The target was a DUF3024 domain-containing protein from Actinopolymorpha pittospori.

Target sequence (residues cited without a prefix): MTINDALGAVEARLAARRDTSETYARKLKDRLDGLYETKVYELGDTWAVQVRYPQDRTTWLTIRCVMYDDKPHWEWSRWLRSIADGDDLEAVVVYLRRLFAGQLT

Starting antibody Fv (heavy chain H: and light chain L:, each numbered sequentially): VH: EVKLLESGGGLVKPGGSLKLSCTASGIRVRYNVMSWVRQIPEKRLEWVASIATDGETVYPDSVAGRFTISRDNVRNILYLQMSSLRSEDTALYYCARTGGPTYWGQGTLVTVSS VL: DIVMTQAAFSNPVTLGTSASISCRSTKSLTTFNGIAYLYWYLQKPGQSPQLLIYQNRRRASGVPNRFSSSGSGTDFTLRISRVEAEDVGVYYCAQDDYGRITFGGGTKLEIK

Co-folded model of the target and the binder:
């Protein structure tokens, strides 16, 4: 295996992880469509969903889909506070409803 | 595999300055919460700085105004600039990825002595 | 500031039996979504700390299921079933409050 082959293998692994998190991020965006204004975008080595605060249209919450031990997790992007396991899109919806209902005004 | 390697420790006199480095691989410091934690051997662990993914920093009162955490996102290096050093700052300084599952470096020794 | 308290020593245990290590905080660590930002680390002699449990319920990669954490609010317990000689070291609990971290004083696990 040449150095270029080894670098190519690492790049393929990283791309596969990004593609998986993209799939989860787009699923979350689809689930949030109609509830909140959202964007999906690549953020470093993962994908994220931005959700606009309904009560402050200048503020966005960024939720990352991170892969720990090949399993998805939803985290706030700033301090990596956990929101939900990635297969539980409803838990993210519940979290957002509580957050935006002024429990943290 | 995540690896964190600290360097820059050494002997320094009270009132002096020192800059620690932490070279990271397997994670990007830009997209992670990074922290510095120190330990006097066989004593408590003490957190001294954290930097959020957006660059916000937090410090305990014991080092606020004397220590500054920063990063070079291109080189993937975390820094701790220490100034106005005191004897009680003598410790093994660890670089850590925090916020989620924690990864620890090996530590670099800082000795503050006349 | 949130203070984390641990006893300095566990009760000595026989190899193959269970051990429990307690941790108490001065403020509830459980957030409104039910997650407690409580961490457990093991520091073996001459080594860096290693993560065992994060967010009070998730084992770190490679940590066997004989390690578990329980509790909520201000009282937390690390349980180690079938203690092995390799489990000797100091166990630290810690909390993480948006990057502000405080550690317990550590509990040394002793084998009879």
């Amino acid at each position: 295996m040449t150095i270029n082959d080894a670098l190519g293998a690492v790049e393929a692994r990283l791309a596969a992880r990004r593609d998986t998190s993209e799939t989860y991020a787009r699923k979350l965006k689809d689930r949030l469509d109609g509830l909140y204004e959202t964007k999906v975008y690549e953020l470093g080595d993962t994908w994220a969903v931005q959700v606009r605060y309904p009560q402050d249209r200048t503020t966005w919450l960024t939720i990352r889909c991170v892969m720990y031990d090949d399993k998805p997790h939803w985290e706030w992007s700033r301090w990596l506070r956990s929101i939900a396991d990635g297969d539980d899109l409803e838990a993210v919806v519940v979290y957002l409803r509580r957050l935006f209902a002024g429990q943290l005004t | 595999e995540v690896k964190l390697l600290e360097s820059g420790g050494g002997l320094v006199k009270p009132g002096g300055s020192l800059k620690l480095s932490c070279t990271a691989s397997g994670i990007r410091v830009r997209y992670n919460v990074m922290s510095w934690v120190r330990q006097i051997p066989e004593k408590r662990l003490e957190w001294v700085a954290s930097i959020a993914t957006d660059g916000e920093t937090v410090y305990p009162d014991s080092v606020a105004g004397r220590f500054t955490i920063s990063r070079d996102n291109v080189r993937n290096i975390l820094y701790l600039q220490m100034s106005s050093l005191r004897s009680e700052d003598t410790a093994l300084y660890y670089c850590a990825r925090t916020g989620g599952p924690t990864y620890w470096g090996q530590g670099t020794l800082v000795t503050v002595s006349s | 500031d949130i203070v984390m308290t641990q006893a300095a020593f566990s009760n000595p245990v026989t190899l193959g039996t269970s051990a429990s290590i307690s941790c108490r905080s001065t403020k509830s660590l459980t957030t409104f979504n039910g997650i407690a930002y409580l961490y457990w680390y093991l520091q073996k002699p001459g080594q860096s700390p290693q993560l065992l449990i994060y967010q009070n319920r998730r084992r770190a990669s490679g940590v066997p299921n004989r390690f578990s954490s329980s509790g909520s609010g201000t009282d937390f317990t690390l349980r180690i079933s079938r203690v092995e000689a390799e489990d000797v070291g100091v166990y630290y609990c810690a909390q993480d409050d948006y990057g502000r971290i405080t550690f317990g004083g550590g509990t040394k696990l002793e084998i009879k």

The structures and binding effects described here may be plausible, but all were computed and none was measured.

The first design made the swaps H:Y31H and H:T98N, and the modelled interface was essentially unchanged. In CDR-H1, histidine lay against target residues L43 and G44 as tyrosine had, and kept the backbone hydrogen bond to R64, suggesting that either ring could cover this patch. H:98, in CDR-H3, only grazed L80 before and after. The starting design remained the current lead.

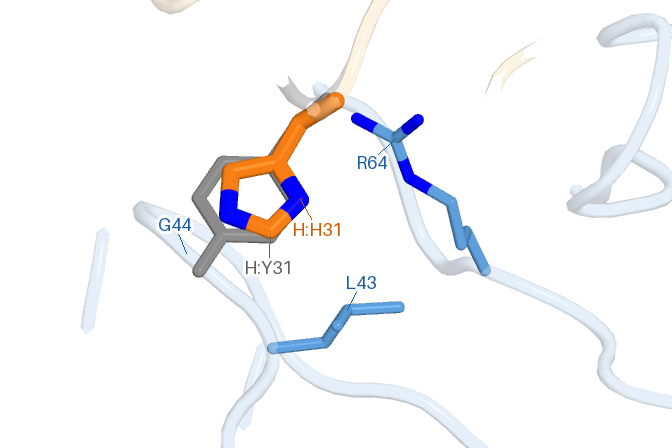
H:Y31H beside L43, G44 and R64, with the old side chain in gray, the new one in orange and target residues in blue. The close-ups each come from a single predicted structure, whose polar contacts are dashed; the text follows the consensus of the predictions, so the two can differ.

With H:G99S in CDR-H3 and L:Y98H in CDR-L3, the modelled interface deteriorated. The glycine had made only glancing contact with W79 and L80, while the tyrosine had rested against W79 and R81. The new design could not be placed on the target with confidence, so there were no reliable contacts to explain the result. Neither swap was kept.

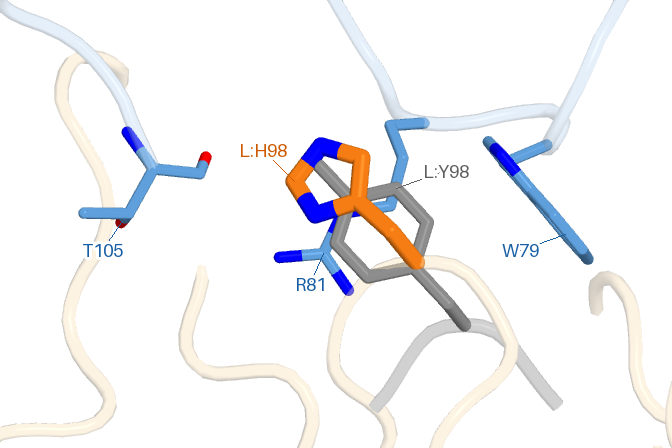
L:Y98H with target residues W79, R81 and T105.

Next came L:R58Y and L:S61K, both in CDR-L2, and the modelled interface improved. Arginine at L:58 had formed a hydrogen bond to H73 and a salt bridge to D85. Tyrosine still packed against H73 and now hydrogen-bonded to D85, while neighboring L:R57 took over the salt bridge. The loop may have profited from dividing the work between a ring and a charge. L:61 hardly reached D69 as either serine or lysine. This design became the current lead, carrying both swaps forward.

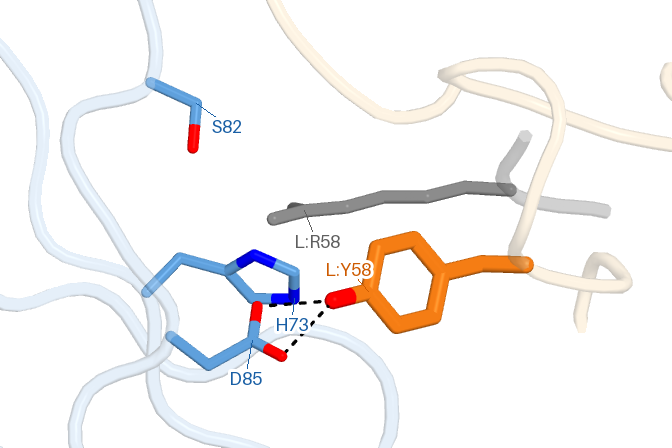
L:R58Y with target residues H73, S82 and D85.

The single swap L:Y98W in CDR-L3 improved the modelled interface. Tryptophan retained the tyrosine's contacts with W79 and R81 and also reached W76, probably because its larger ring system could span more of this aromatic patch. Elsewhere, L:D97 gained a salt bridge to R81, L:F32 met V94, and L:Y54 settled against Y68. The tryptophan joined the current lead.

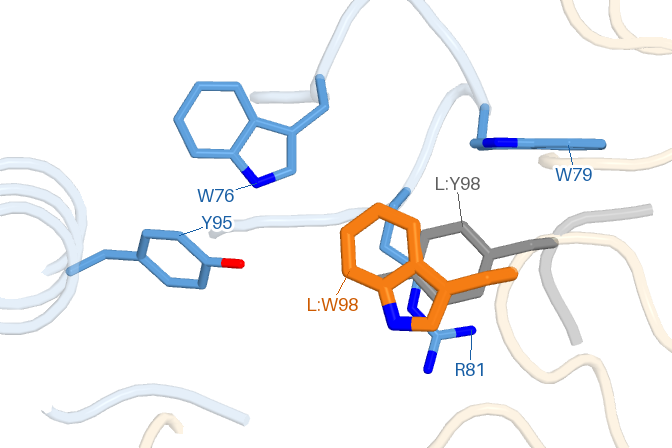
L:Y98W among target residues W76, W79, R81 and Y95.

When H:T53V in CDR-H2 was paired with the reversal L:W98Y, the modelled interface deteriorated. Valine resembles threonine in shape but has no hydroxyl, so it kept packing on R78 and L80 while losing the side-chain hydrogen bonds to the backbone of S77 and R78. The return to tyrosine removed the W76 contact, and the salt bridge from L:D97 to R81 went too. Undoing the previous gain could have been enough to explain the decline, leaving the valine's effect uncertain. The current lead stood.

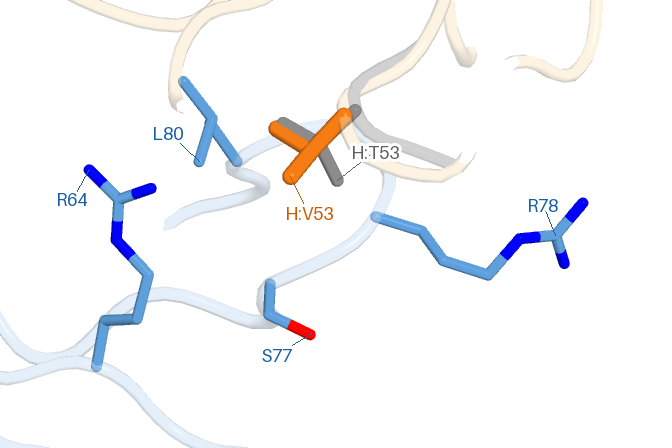
H:T53V near target residues R64, S77, R78 and L80.

Another design made only the reversal L:Y58R, and the modelled interface deteriorated sharply. Arginine recovered its hydrogen bond to H73 and its salt bridge to D85, but L:R57 lost its own bridge to D85. At R81, L:D96 replaced L:D97 as the charged partner. Because L:K61 was still present, this comparison pointed to the tyrosine as the useful part of the earlier CDR-L2 pair, perhaps because adjacent arginines competed for the same carboxylate. L:Y58 stayed.

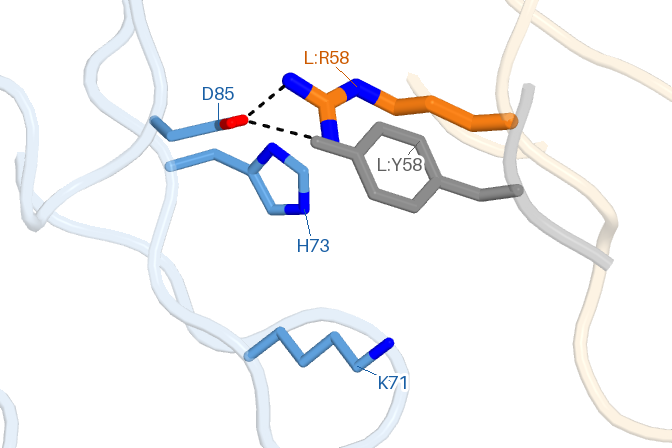
L:Y58R with target residues K71, H73 and D85.

Combining L:F32A in CDR-L1 with L:W98E in CDR-L3 caused a large deterioration of the modelled interface. Phenylalanine had lain across V94, Y95 and R98 on a target helix and touched L104, whereas alanine made no lasting contact. Glutamate stayed against W79 and R81, but lost W76 and formed no salt bridge with the arginine. Both swaps removed a broad aromatic surface, so either could have been costly, and both were dropped.

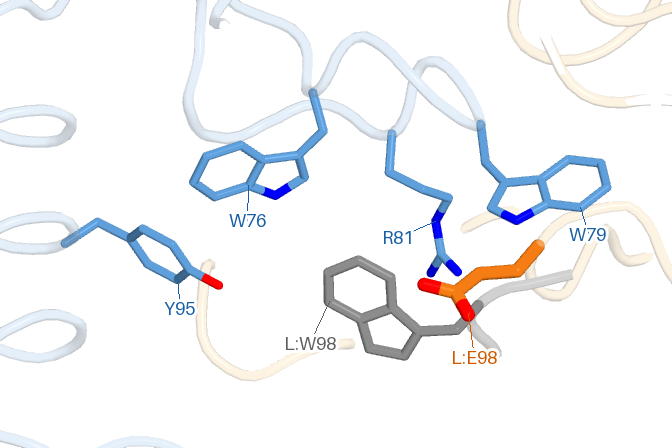
L:W98E among target residues W76, W79, R81 and Y95.

The swaps H:Y31W and L:R59A left the modelled interface about where it was. Tryptophan reproduced the packing on L43 and G44 and the backbone hydrogen bond to R64, so here the larger ring found nothing extra to touch. In CDR-L2, L:59 merely brushed D69 with either side chain, which suggested that its positive charge had contributed little. The current lead was retained.

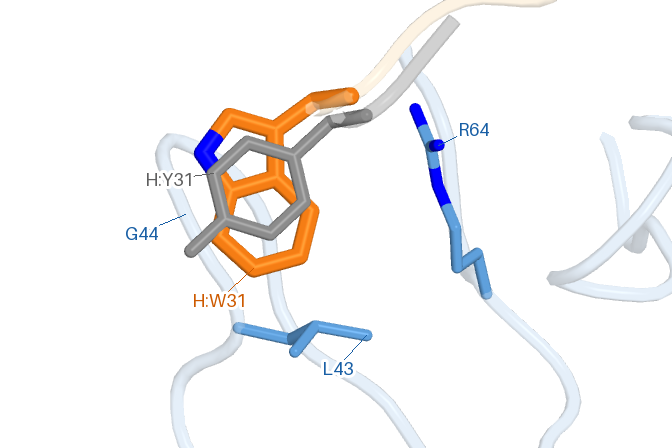
H:Y31W beside target residues L43, G44 and R64.

After H:V33F in CDR-H1 and H:R97S in CDR-H3, the modelled interface deteriorated markedly. Phenylalanine touched the same W79 and L80 as valine, adding bulk without new partners. Serine gave up the arginine's hydrogen bond and packing with Y68. H:P101 and L:Y54 also came away from Y68, and the bridge between L:R57 and D85 broke. Loosening around Y68 was a plausible cause, although crowding by the phenylalanine could not be excluded. The design was set aside.

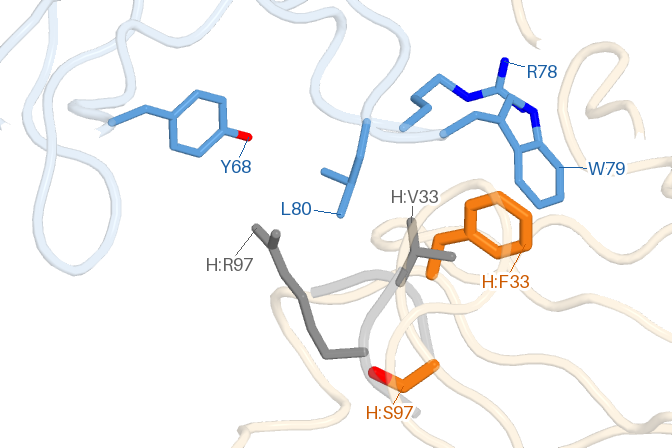
H:V33F and H:R97S with target residues Y68, R78, W79 and L80.

H:G99S was then tried with L:Y37K in CDR-L1, and the modelled interface deteriorated. Serine picked up packing on L80, while nearby H:R97 lost its hydrogen bond to Y68. The tyrosine at L:37 had lain against R81 and S82 and hydrogen-bonded to the S82 backbone, but lysine scarcely reached L80 and R81. A positive charge next to R81 may have been unfavorable. New contacts from L:I35 to A84 and from L:Y54 to D69 apparently did not compensate, and the current lead stayed in place.

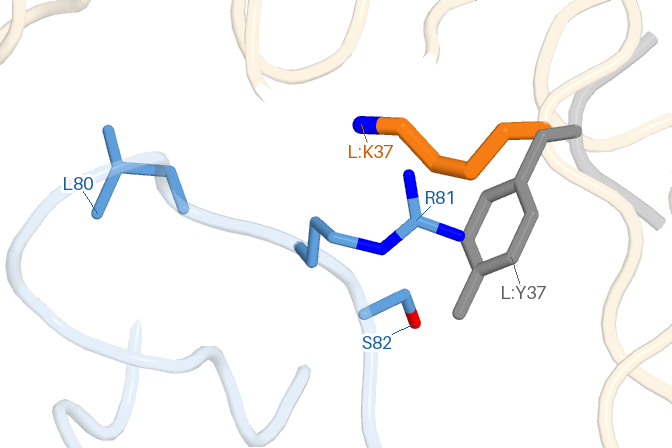
L:Y37K near target residues L80, R81 and S82.

In the design carrying L:K61L and L:D97T, the modelled interface deteriorated. L:61 went from a marginal contact with D69 to no steady contact. The clearer change was in CDR-L3, where neutral threonine could not replace the aspartate's salt bridge to R81. That lost charge pair seemed the likelier cause, though it was not tested alone. Neither swap was carried forward.

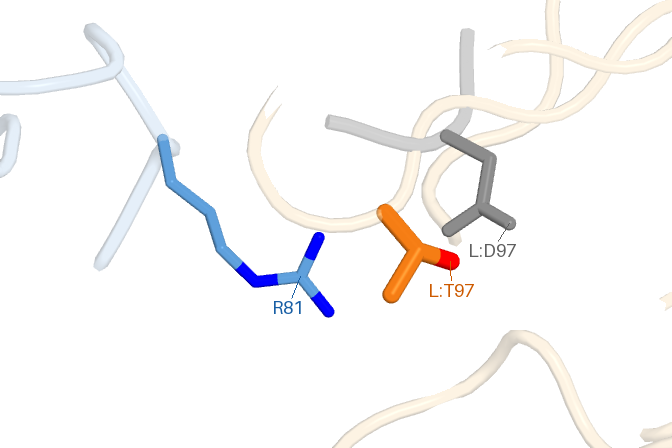
L:D97T beside target residue R81.

Introducing H:N32D in CDR-H1 together with H:G99R in CDR-H3 made the modelled interface deteriorate. H:32 remained at the fringe of L80. Arginine at H:99 packed on L80 and formed a salt bridge with E75, while the hydrogen bond from H:R97 to Y68 disappeared. The contacts did not clearly explain the outcome, although taking charged groups out of water can cost more than a salt bridge returns. The current lead was kept.

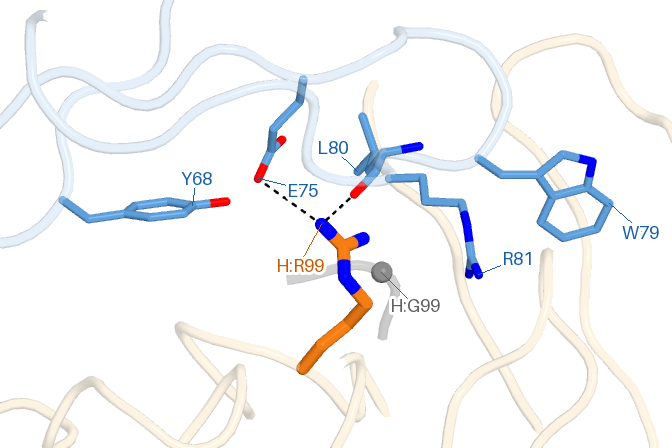
H:G99R with target residues Y68, E75, W79, L80 and R81, the old binder superimposed on the new pose.

The framework swap L:Y54V was combined with L:G99L in CDR-L3, and the modelled interface deteriorated severely. In the current lead, the tyrosine leaned on Y68 and the glycine lay just within reach of W79. No dependable arrangement of the new complex emerged, so lost packing at one site and excess bulk at the other were only conjectures. Both swaps were discarded.

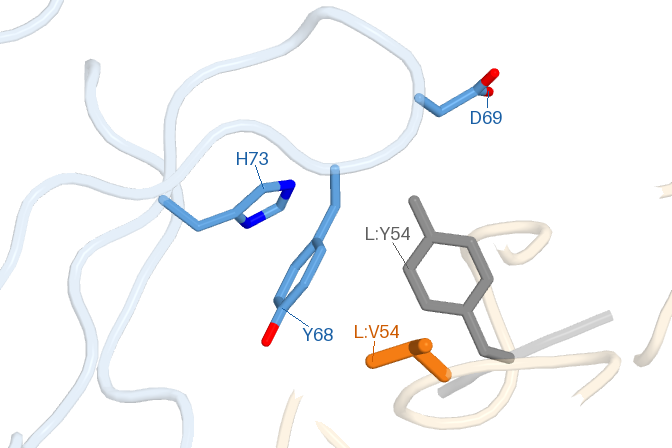
L:Y54V with target residues Y68, D69 and H73.

With H:Y31T in CDR-H1 and H:A52V in CDR-H2, the modelled interface deteriorated greatly. Threonine preserved the backbone hydrogen bond to R64 but lost the packing on L43 and G44 that every ring tried there had supplied. Valine touched R78 as well as W79, yet H:S50, H:E56 and H:V58 all lost contact with W79. The branched side chain may have wedged that tryptophan away from the residues around it. Either swap could have been responsible, and neither was adopted.

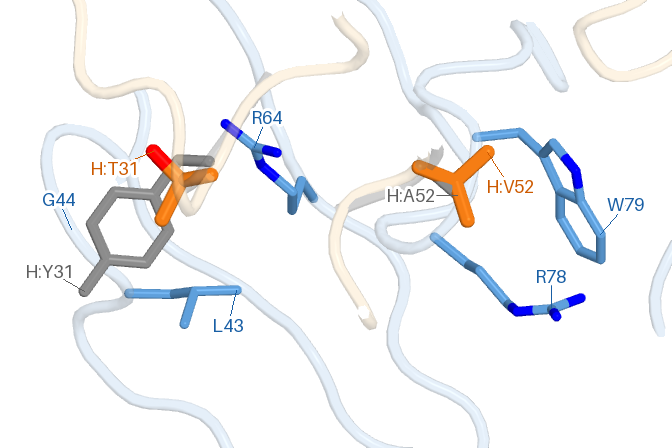
H:Y31T and H:A52V with target residues L43, G44, R64, R78 and W79.

Under H:D54E in CDR-H2 and L:Y37D in CDR-L1, the modelled interface held roughly steady. The longer acid at H:54 exchanged packing and a salt bridge with R78 for a hydrogen bond to S77, and H:T53 and H:E56 also lost polar contacts with R78. Aspartate at L:37 traded the tyrosine's packing and hydrogen bond for a salt bridge to R81. Gains and losses may have cancelled, with an acid suiting the vicinity of R81 better than lysine had. The current lead did not change.

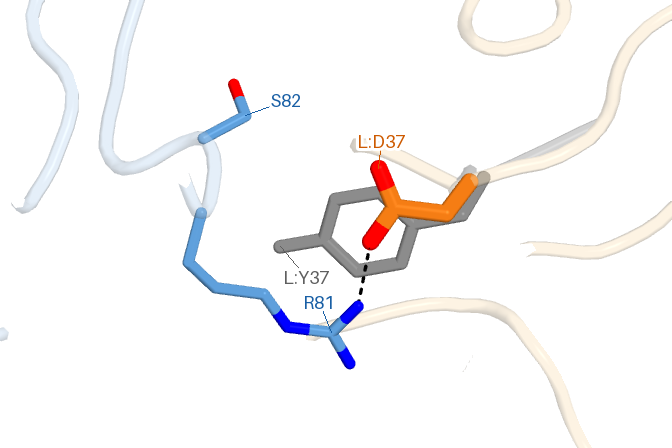
L:Y37D beside target residues R81 and S82.

Pairing H:G99L with L:F32V led to a steep deterioration of the modelled interface. Leucine packed against W79 and L80, which glycine had only skimmed, but L:W98 lost W76 and L:D97 lost its bridge to R81. Valine at L:32 kept L104 while giving up V94, Y95 and R98. As with alanine, a smaller residue seemed unable to cover that helix, although the leucine might also have disturbed CDR-L3. The pair was not kept.

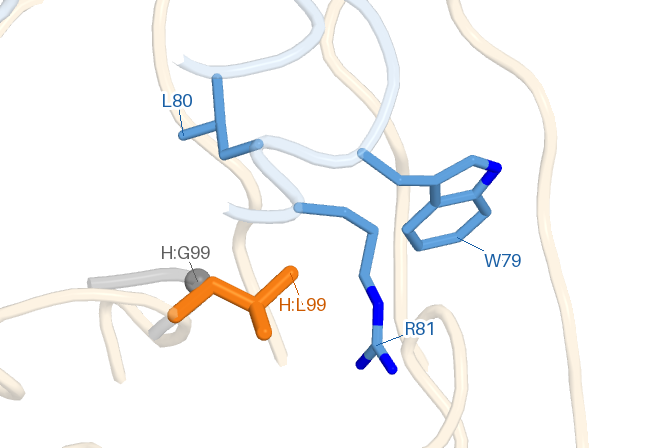
H:G99L with target residues W79, L80 and R81.

On its own, L:G99A made no appreciable difference to the modelled interface. The added methyl group in CDR-L3 rested against W79, while H:S50 lost contact with that residue and H:Y31 slipped off L43. There appeared to be room for a small side chain but no net benefit, so the current lead kept its glycine.

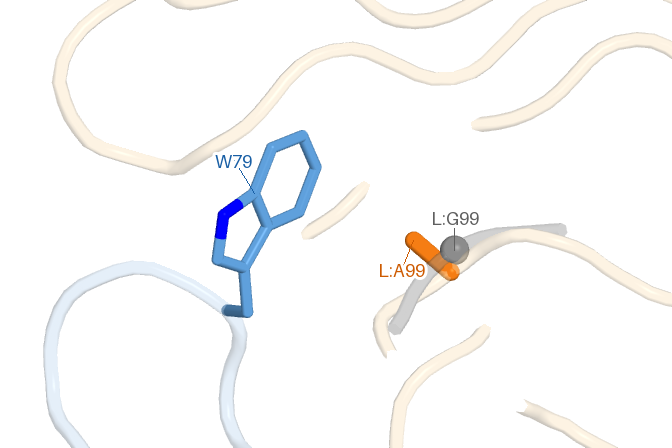
L:G99A beside target residue W79.

With H:T53L in CDR-H2 and H:G99V in CDR-H3, the modelled interface improved. Both new side chains packed on L80. H:53 gave up its hydrogen bonds to the backbone of S77 and R78, H:D54 lost its hold on R78, and H:R97 no longer hydrogen-bonded to Y68. In the light chain, L:N33 gained a hydrogen bond to the A91 backbone, L:Y54 gained one to D69, and L:I35 met A84. Nonpolar cover for L80, along with these adjustments, may have outweighed the lost polar contacts, though neither swap could be credited alone. Both entered the current lead.

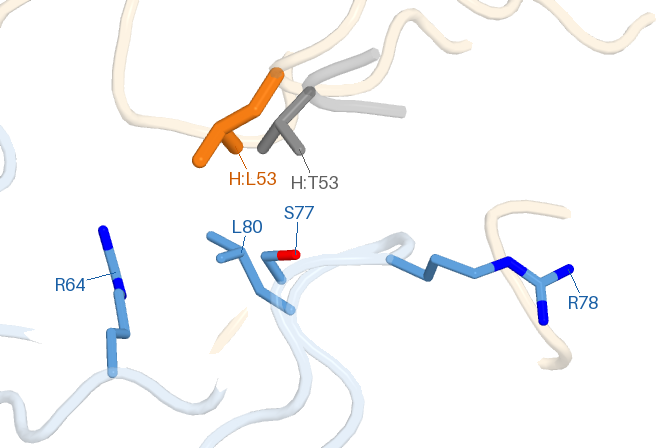
H:T53L near target residues R64, S77, R78 and L80.

That design was the best overall, carrying H:T53L, H:G99V, L:R58Y, L:S61K and L:Y98W. Its modelled interface was greatly improved over the start and was predicted with confidence.

Final sequence: VH: EVKLLESGGGLVKPGGSLKLSCTASGIRVRYNVMSWVRQIPEKRLEWVASIALDGETVYPDSVAGRFTISRDNVRNILYLQMSSLRSEDTALYYCARTVGPTYWGQGTLVTVSS VL: DIVMTQAAFSNPVTLGTSASISCRSTKSLTTFNGIAYLYWYLQKPGQSPQLLIYQNRYRAKGVPNRFSSSGSGTDFTLRISRVEAEDVGVYYCAQDDWGRITFGGGTKLEIK

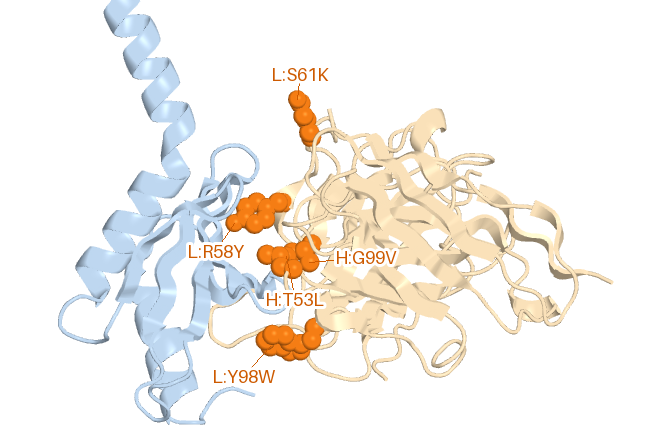
The whole final complex, with the target in pale blue, the binder in pale orange and side chains that differ from the start as orange spheres.

Taken together, the predictions favored a binder that enclosed the target's W79, L80 and R81 and added aromatic contacts around them. The best-supported choices, each isolated by a single swap, were tryptophan at L:98, spanning W76, W79 and R81, and tyrosine at L:58, lying on H73 while L:R57 paired with D85. Evidence from paired swaps favored phenylalanine at L:32 against the helix bearing V94 and Y95, aspartate at L:97 opposite R81, and leucine at H:53 together with valine at H:99 against L80. Small residues at H:33, H:50 and H:52 lined W79. H:31 accepted tyrosine, histidine or tryptophan, and L:99 accepted glycine or alanine.

The predictions disfavored arginine at L:58 and smaller residues at L:98. Less certainly, because the swaps came in pairs, they argued against removing the rings at L:32, L:54 or H:31, shortening H:R97, adding bulk at H:33 or H:52, placing leucine at L:99, and setting a lysine at L:37 beside R81. Serine, arginine and leucine at H:99 appeared only in designs that fared worse. A new salt bridge did not guarantee a predicted gain, and the favored combination was well-fitted aromatic and aliphatic side chains, with charged partners retained for R81 and D85.